# Side-chain edits in a minibinder against a HIT family hydrolase

Target, a HIT family hydrolase: MDVLWAPWRLDYILGPKPDECVFCIPEHTDEDEKRLVLHRGRTCFVIMNKFPYNNGHLMVTPYRHVCCLTELNAEESHECMDLMQRSVAVLQRAFRPHGINAGFNLGEAAGAGIAGHLHFQIVPRWNGDASFMAVFGETHVIPEHLLSTYRRLKPLFEAAE

Starting binder, 75 residues: ERERRERIRRLLRLARRALRAAGFDVDDYDLEAIPREGDALDLEVRMPGFEAPVWEIYIPSDEILERAEERLERR

A model of the two together, with the target as the first chain:
Amino acid sequence: MDVLWAPWRLDYILGPKPDECVFCIPEHTDEDEKRLVLHRGRTCFVIMNKFPYNNGHLMVTPYRHVCCLTELNAEESHECMDLMQRSVAVLQRAFRPHGINAGFNLGEAAGAGIAGHLHFQIVPRWNGDASFMAVFGETHVIPEHLLSTYRRLKPLFEAAE
Amino acid sequence: ERERRERIRRLLRLARRALRAAGFDVDDYDLEAIPREGDALDLEVRMPGFEAPVWEIYIPSDEILERAEERLERR
């Protein structure tokens, strides 16, 4: 039996060393586009997943490097929920998905890709999306696709007014 | 040029078959195959009226198309 696991996850597992946290972003930078940071809140931010299941796979995460949901303070918890709500609205406007998975995986056994820094997953879904993508399995999202999506979503986070 | 057009047609046929096999109403989607350097193609699947595609899929070579066709033929 061939290993039919997610090949796109192999690059993630064998890529940059685990001791470099991709969620510990600089406080000041003009590199938000390069890092795919869509919105910076006071205590939490919104970032695109570089290895998406579907176009528009987003994450909401605190700036603070904490592993456990129980370690979030009240301000972080409130803002993470607000940013999740905002992210859902943006995705509905941009893609009109059939549904949205929203939540988090705590620990590696639950499927967390980076267990040391808490992050909330927001994944747009379409009925049949896995079956469609399986036909074109082993393809990867390329940087140009990520950048194109980033540039379409970024203004929608700014246009909350 | 002629070969590129043929590969584009092949990709679009396969994508429509894949959407139908997955239960989508193909008429609700706009599909576009965009040439890239060499033999590579991008497939964009978009709902009409929306600027962001639902899917963007990089097809580096004909091998991906051959595998897609084989997977669809098992139905």

The target site included a hydrophobic stretch (Phe132, Met133, Val135, Phe136), a loop bearing Trp126, and a helix bearing His145, Thr149 and Arg152 near Phe95. All structures and binding outcomes were computed, and none was measured. Each candidate was compared with the reference, the best design up to that point. Edited positions always belong to the binder.

## 1. Positions 19, 52 and 68

Tryptophan stood in place of Leu19, lysine in place of Ala52 and isoleucine in place of Ala68. The originals had touched target Phe132, Phe95 and the Val135–Phe136 pair, respectively. The predicted result was a large loss for binding, with no reliable binding mode. Tryptophan may have crowded Phe132, though no edit was isolated.

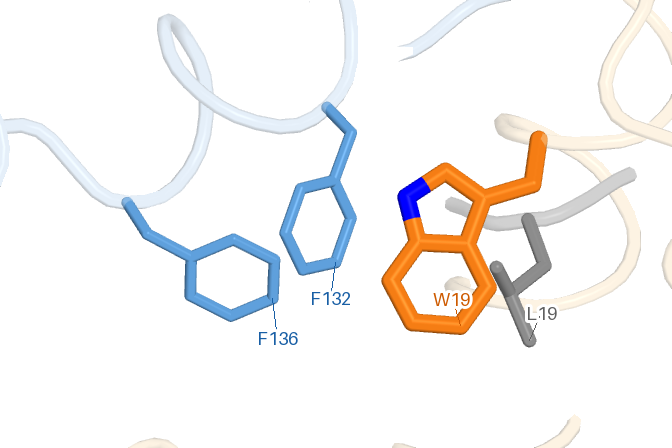
Tryptophan in place of Leu19 near target Phe132 and Phe136, with the old side chain gray, the new one orange and target residues blue. Here and below, any dashes link polar atoms that lie close in one sampled model; some don't hold up in repeat predictions, and the text doesn't count them.

## 2. Positions 45 and 68

Isoleucine replaced Val45, which had grazed target Phe132, and valine replaced Ala68. The computed verdict was roughly neutral for binding, and the reference stayed. Ile45 rested against Phe132 and Val68 kept alanine's partners, but binder Leu11 and Ile57 lost contact with target Phe136 and Met133, respectively. Gains and losses perhaps cancelled.

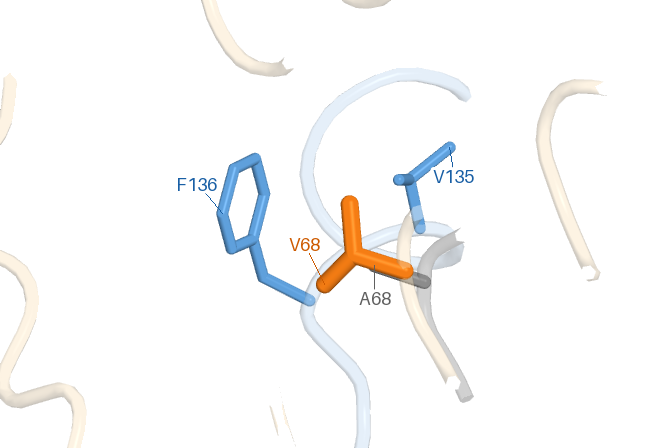
Valine in place of Ala68, with target Val135 and Phe136.

## 3. Positions 54, 56 and 68

Phenylalanine replaced Val54, tyrosine Glu56 and leucine Ala68. Val54 had touched target Trp126, while Glu56 had lain against His145 and hydrogen-bonded to Thr149. The edits were predicted to make the binder less potent. Phe54 additionally reached target Asn55, but Tyr56 lacked the hydrogen bond and Leu68 lost Val135. Three larger side chains may have fitted poorly together.

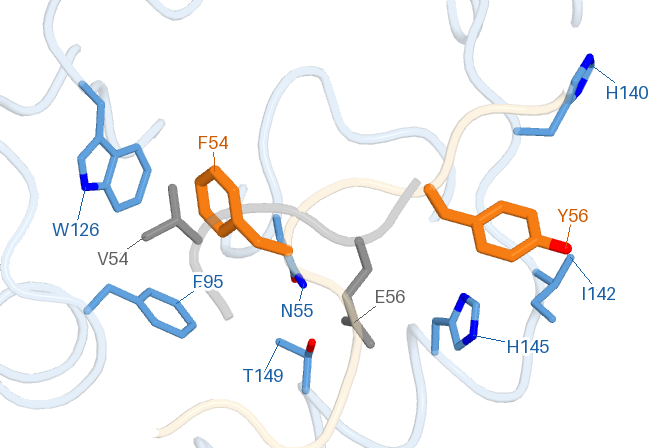
Tyrosine in place of Glu56 and phenylalanine in place of Val54, with target Asn55, Trp126, His145 and Thr149.

## 4. Positions 43 and 58

Methionine replaced Leu43, which had contacted target Phe136, and glutamine replaced Tyr58, which had covered Ile142. The model indicated a probably worse binder. Met43 retained Phe136, whereas Gln58 left Ile142 and hydrogen-bonded to His140. The polar contact may not have repaid the lost hydrophobic one.

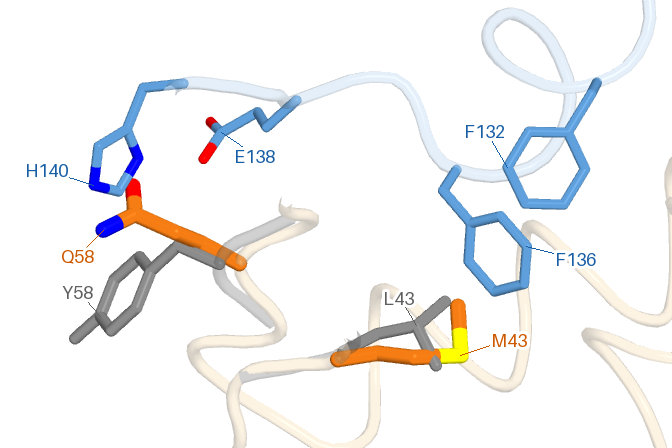
Glutamine in place of Tyr58 and methionine in place of Leu43 near target Phe136 and His140, with the old binder overlaid on the new pose.

## 5. Positions 14, 24 and 67

Aspartate replaced Leu14, isoleucine Phe24 and leucine Arg67. Leu14 had brushed target Phe136, Phe24 had spanned Trp126 to Gly128, and Arg67 had formed a salt bridge with Glu138. The candidate was predicted to bind less well. The binder shifted, Ile24 met Gly128 and Phe132, and neither Asp14 nor Leu67 held a stable contact. Losing both the ring and the charge pair plausibly contributed.

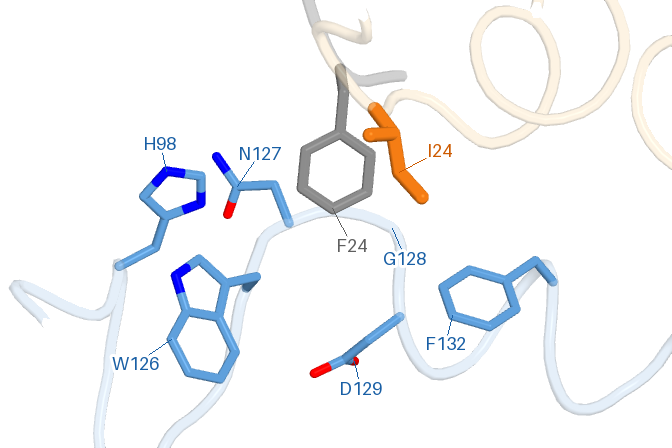
Isoleucine in place of Phe24, with target Trp126, Asn127, Gly128 and Phe132.

## 6. Positions 18 and 24

Serine replaced Ala18, which had touched target Phe132 and Val135, and histidine replaced Phe24. This pair impaired predicted binding. Ser18 kept both neighbours, while His24 hydrogen-bonded to the Asn127 backbone but lost Trp126 and Gly128. Both edits probably put polarity where nonpolar packing served better.

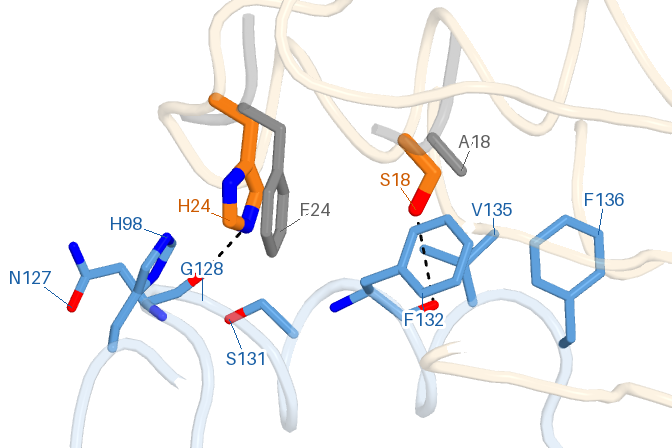
Histidine in place of Phe24 and serine in place of Ala18, with target Asn127, Gly128, Phe132 and Val135.

## 7. Positions 15, 56 and 57

Phenylalanine replaced Ala15, tyrosine Glu56 and serine Ile57. Ala15 had only skimmed target Phe132 and Phe136, whereas Ile57 had packed against both, plus Met133 and Thr139. Predicted binding suffered a large loss, and no convincing complex emerged. Serine may have left a central cavity, and phenylalanine may have lacked room.

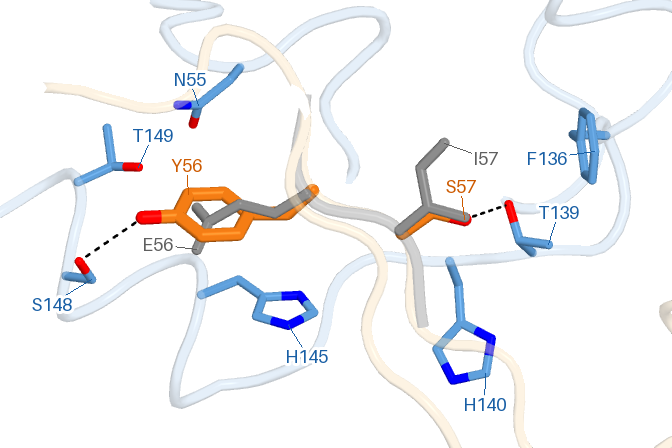
Tyrosine in place of Glu56 and serine in place of Ile57, with target Phe136, Thr139, His145 and Thr149.

## 8. Positions 11, 18 and 29

Glutamine replaced Leu11, threonine Ala18 and glycine Tyr29. Leu11 had contacted target Phe136, and Tyr29 had lain at the fringe of His98 and Trp126. The computed verdict was strongly destabilizing for binding, leaving the binder's placement uncertain. Added polarity beside the hydrophobic stretch or a looser binder loop could have been responsible.

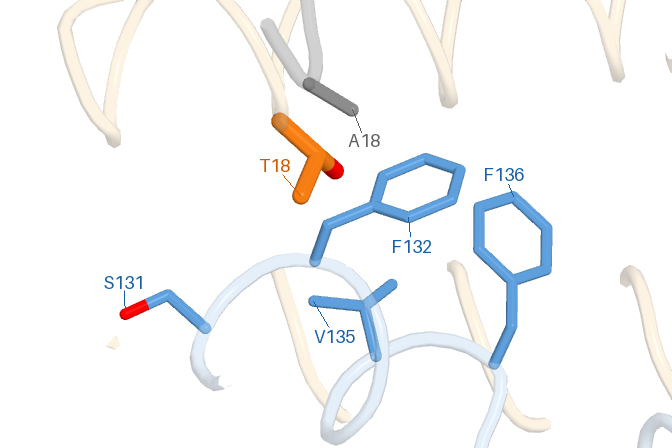
Threonine in place of Ala18, with target Ser131, Phe132, Val135 and Phe136.

## 9. Positions 15 and 54

Leucine went in place of Ala15, near target Phe132 and Phe136, and tyrosine in place of Val54, beside Trp126. The binder was predicted to be far less potent, and no dependable pose was found. Either position may have been too confined for its new side chain.

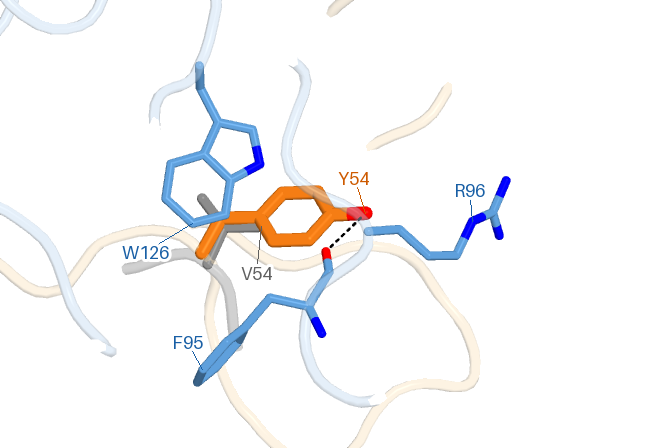
Tyrosine in place of Val54, with target Phe95, Arg96 and Trp126.

## 10. Positions 15, 22 and 53

Glutamate replaced Ala15, valine Ala22 and leucine Pro53. Ala22 had nestled against target Gly128, Ser131 and Phe132, and the Pro53 backbone had hydrogen-bonded to target Asn55. This was probably a much worse binder, as the model could not place it reliably. Charge beside aromatic rings, crowding at 22 and lost loop rigidity were all possible causes.

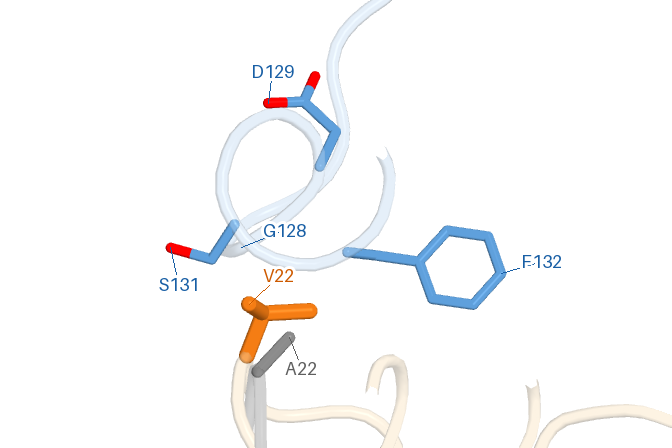
Valine in place of Ala22 near target Gly128, Ser131 and Phe132, with the variant overlaid on the earlier pose.

## 11. Positions 18 and 56

Serine again replaced Ala18, and lysine replaced Glu56, the partner of target His145 and Thr149. Predicted binding came out weaker. Ser18 kept its contacts, and Lys56 stayed on His145 but hydrogen-bonded to Ser148 instead. A hydroxyl against nonpolar residues, or a positive charge near target Arg152, may have been costly.

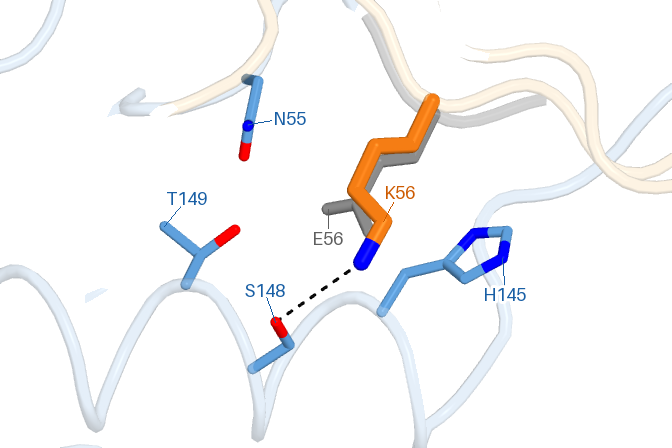
Lysine in place of Glu56, with target His145, Ser148 and Thr149.

## 12. Positions 22 and 50

Glutamine replaced Ala22, and tyrosine replaced Phe50, which had lain along target Ala94, Phe95 and Arg96. The pair severely impaired predicted binding and yielded no trustworthy pose. Position 22 may have had room only for a small residue, although the added hydroxyl at 50 could also have mattered.

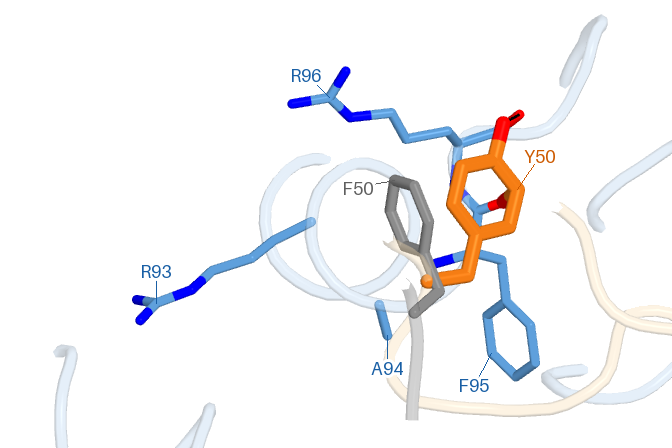
Tyrosine in place of Phe50, with target Ala94, Phe95 and Arg96.

## 13. Positions 36, 43 and 50

Lysine replaced Arg36, which had formed a salt bridge with target Glu144, asparagine replaced Leu43, and tyrosine again replaced Phe50. The prediction was a large loss for binding, without a settled binding mode. Asparagine probably suited target Phe136 poorly, and Tyr50 remained suspect but was never tested alone.

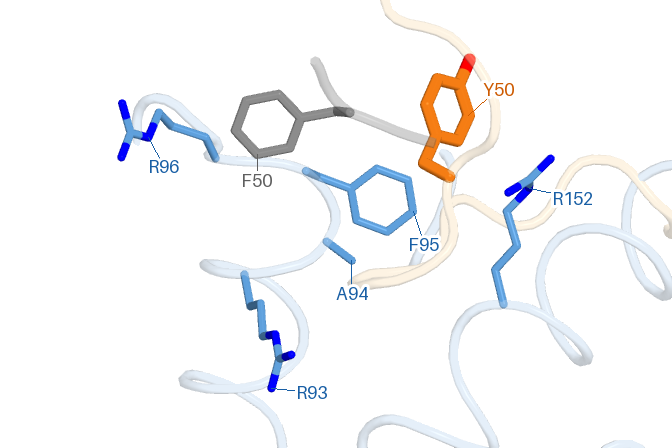
Tyrosine in place of Phe50 near target Ala94, Phe95 and Arg96, with the variant overlaid on the earlier pose.

## 14. Positions 19, 52 and 55

Isoleucine replaced Leu19, lysine Ala52 and valine Trp55, whose ring had covered target Asp129, Phe132 and Met133. The computed verdict was strongly destabilizing, and no credible complex formed. Valine could hardly have filled the ring's space, and Lys52 may have been repelled by target Arg152.

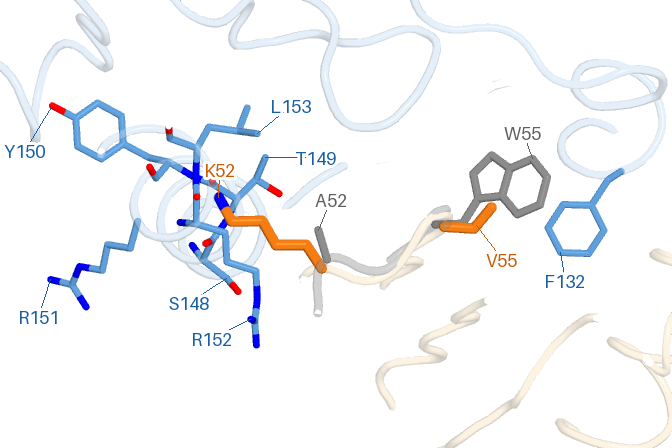
Valine in place of Trp55 and lysine in place of Ala52 near target Phe132, Thr149 and Arg152, with the variant overlaid on the earlier pose.

## 15. Positions 54 and 68

Methionine replaced Val54, beside target Trp126, and serine replaced Ala68, beside Val135 and Phe136. The binder was predicted to be more potent, and both edits entered the reference. Both residues kept those contacts, and Met54 added a backbone-to-backbone hydrogen bond with target Asn55. Binder Glu56 also bonded to Asn55, and Leu14 took over from Leu11 on target Phe136. Flexible methionine may have fitted where rigid rings had not, though its effect was inseparable from serine's.

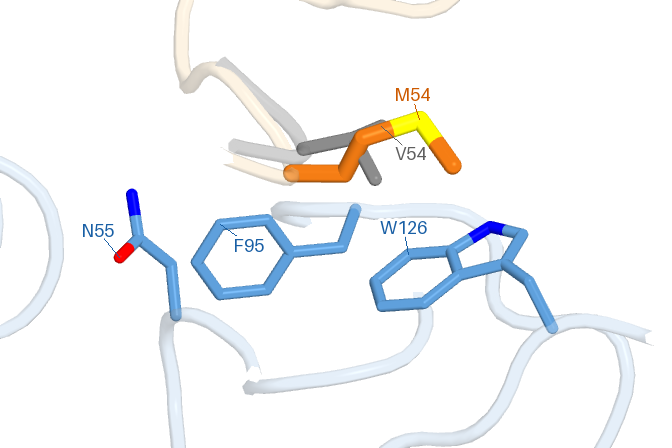
Methionine in place of Val54, with target Asn55, Phe95 and Trp126.

## 16. Positions 47, 52 and 56

Glutamine replaced Met47, leucine Ala52 and asparagine Glu56. In the new reference, Met47 had grazed target Phe95, Arg96 and Trp126, Ala52 had touched Phe95, and Glu56 had hydrogen-bonded to Asn55 and His145. The model indicated a probably better binder, and all three edits were kept.

Gln47 remained peripheral, and Asn56 lay against His145 without those hydrogen bonds. Leu52 reached target Phe95, Thr149, Arg152 and Leu153. Binder Glu51 gained a salt bridge with Arg152, and binder Arg46 no longer sat close to that like charge. Fuller packing and better charge pairing plausibly explained the gain, though no edit was isolated.

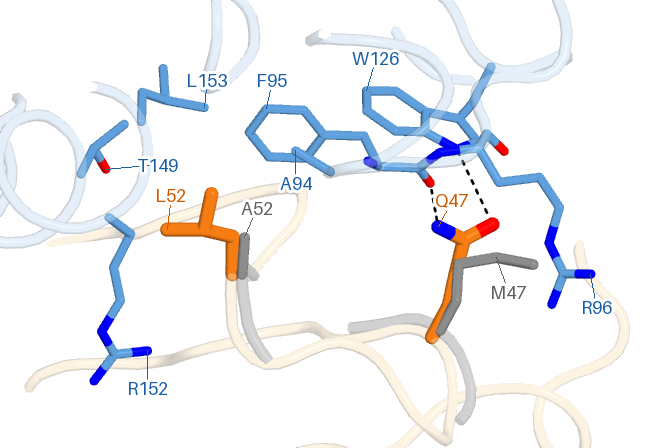
Leucine in place of Ala52 and glutamine in place of Met47, with target Phe95, Arg96, Trp126, Thr149, Arg152 and Leu153.

## The final design and the target's preferences

Candidate 16 was the best overall, carrying Gln47, Leu52, Met54, Asn56 and Ser68. Its interface was modelled with confidence, and its predicted binding was far better than the starting binder's.

Final binder: ERERRERIRRLLRLARRALRAAGFDVDDYDLEAIPREGDALDLEVRQPGFELPMWNIYIPSDEILERSEERLERR

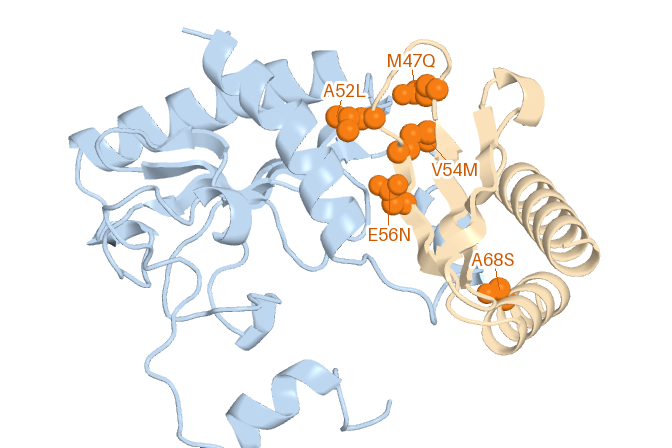
The final complex, with the target pale blue, the binder pale orange and side chains differing from the start as orange spheres.

The predictions favored a hydrophobic core over target Phe132, Met133 and Phe136, built from binder Leu19, Leu43, Trp55 and Ile57, with alanines at 15, 18 and 22. Around it, they favored phenylalanines at 24 and 50, tyrosine at 58, flexible methionine at 54 beside target Trp126, and leucine at 52 between target Phe95 and Leu153. Small serine at 68 and neutral asparagine at 56 were accommodated. At the rim, binder Arg36 paired with target Glu144, Arg67 and Arg71 with Glu138, and Glu51 with Arg152.

Since edits always came in groups, the features to avoid were inferred rather than isolated. The predictions disfavored bulk at 15 and 22, polar residues at 18, 24, 43 and 57, shrinking Trp55, tyrosine at 50, aromatic rings at 54 and 56, and lysine at 52 or 56.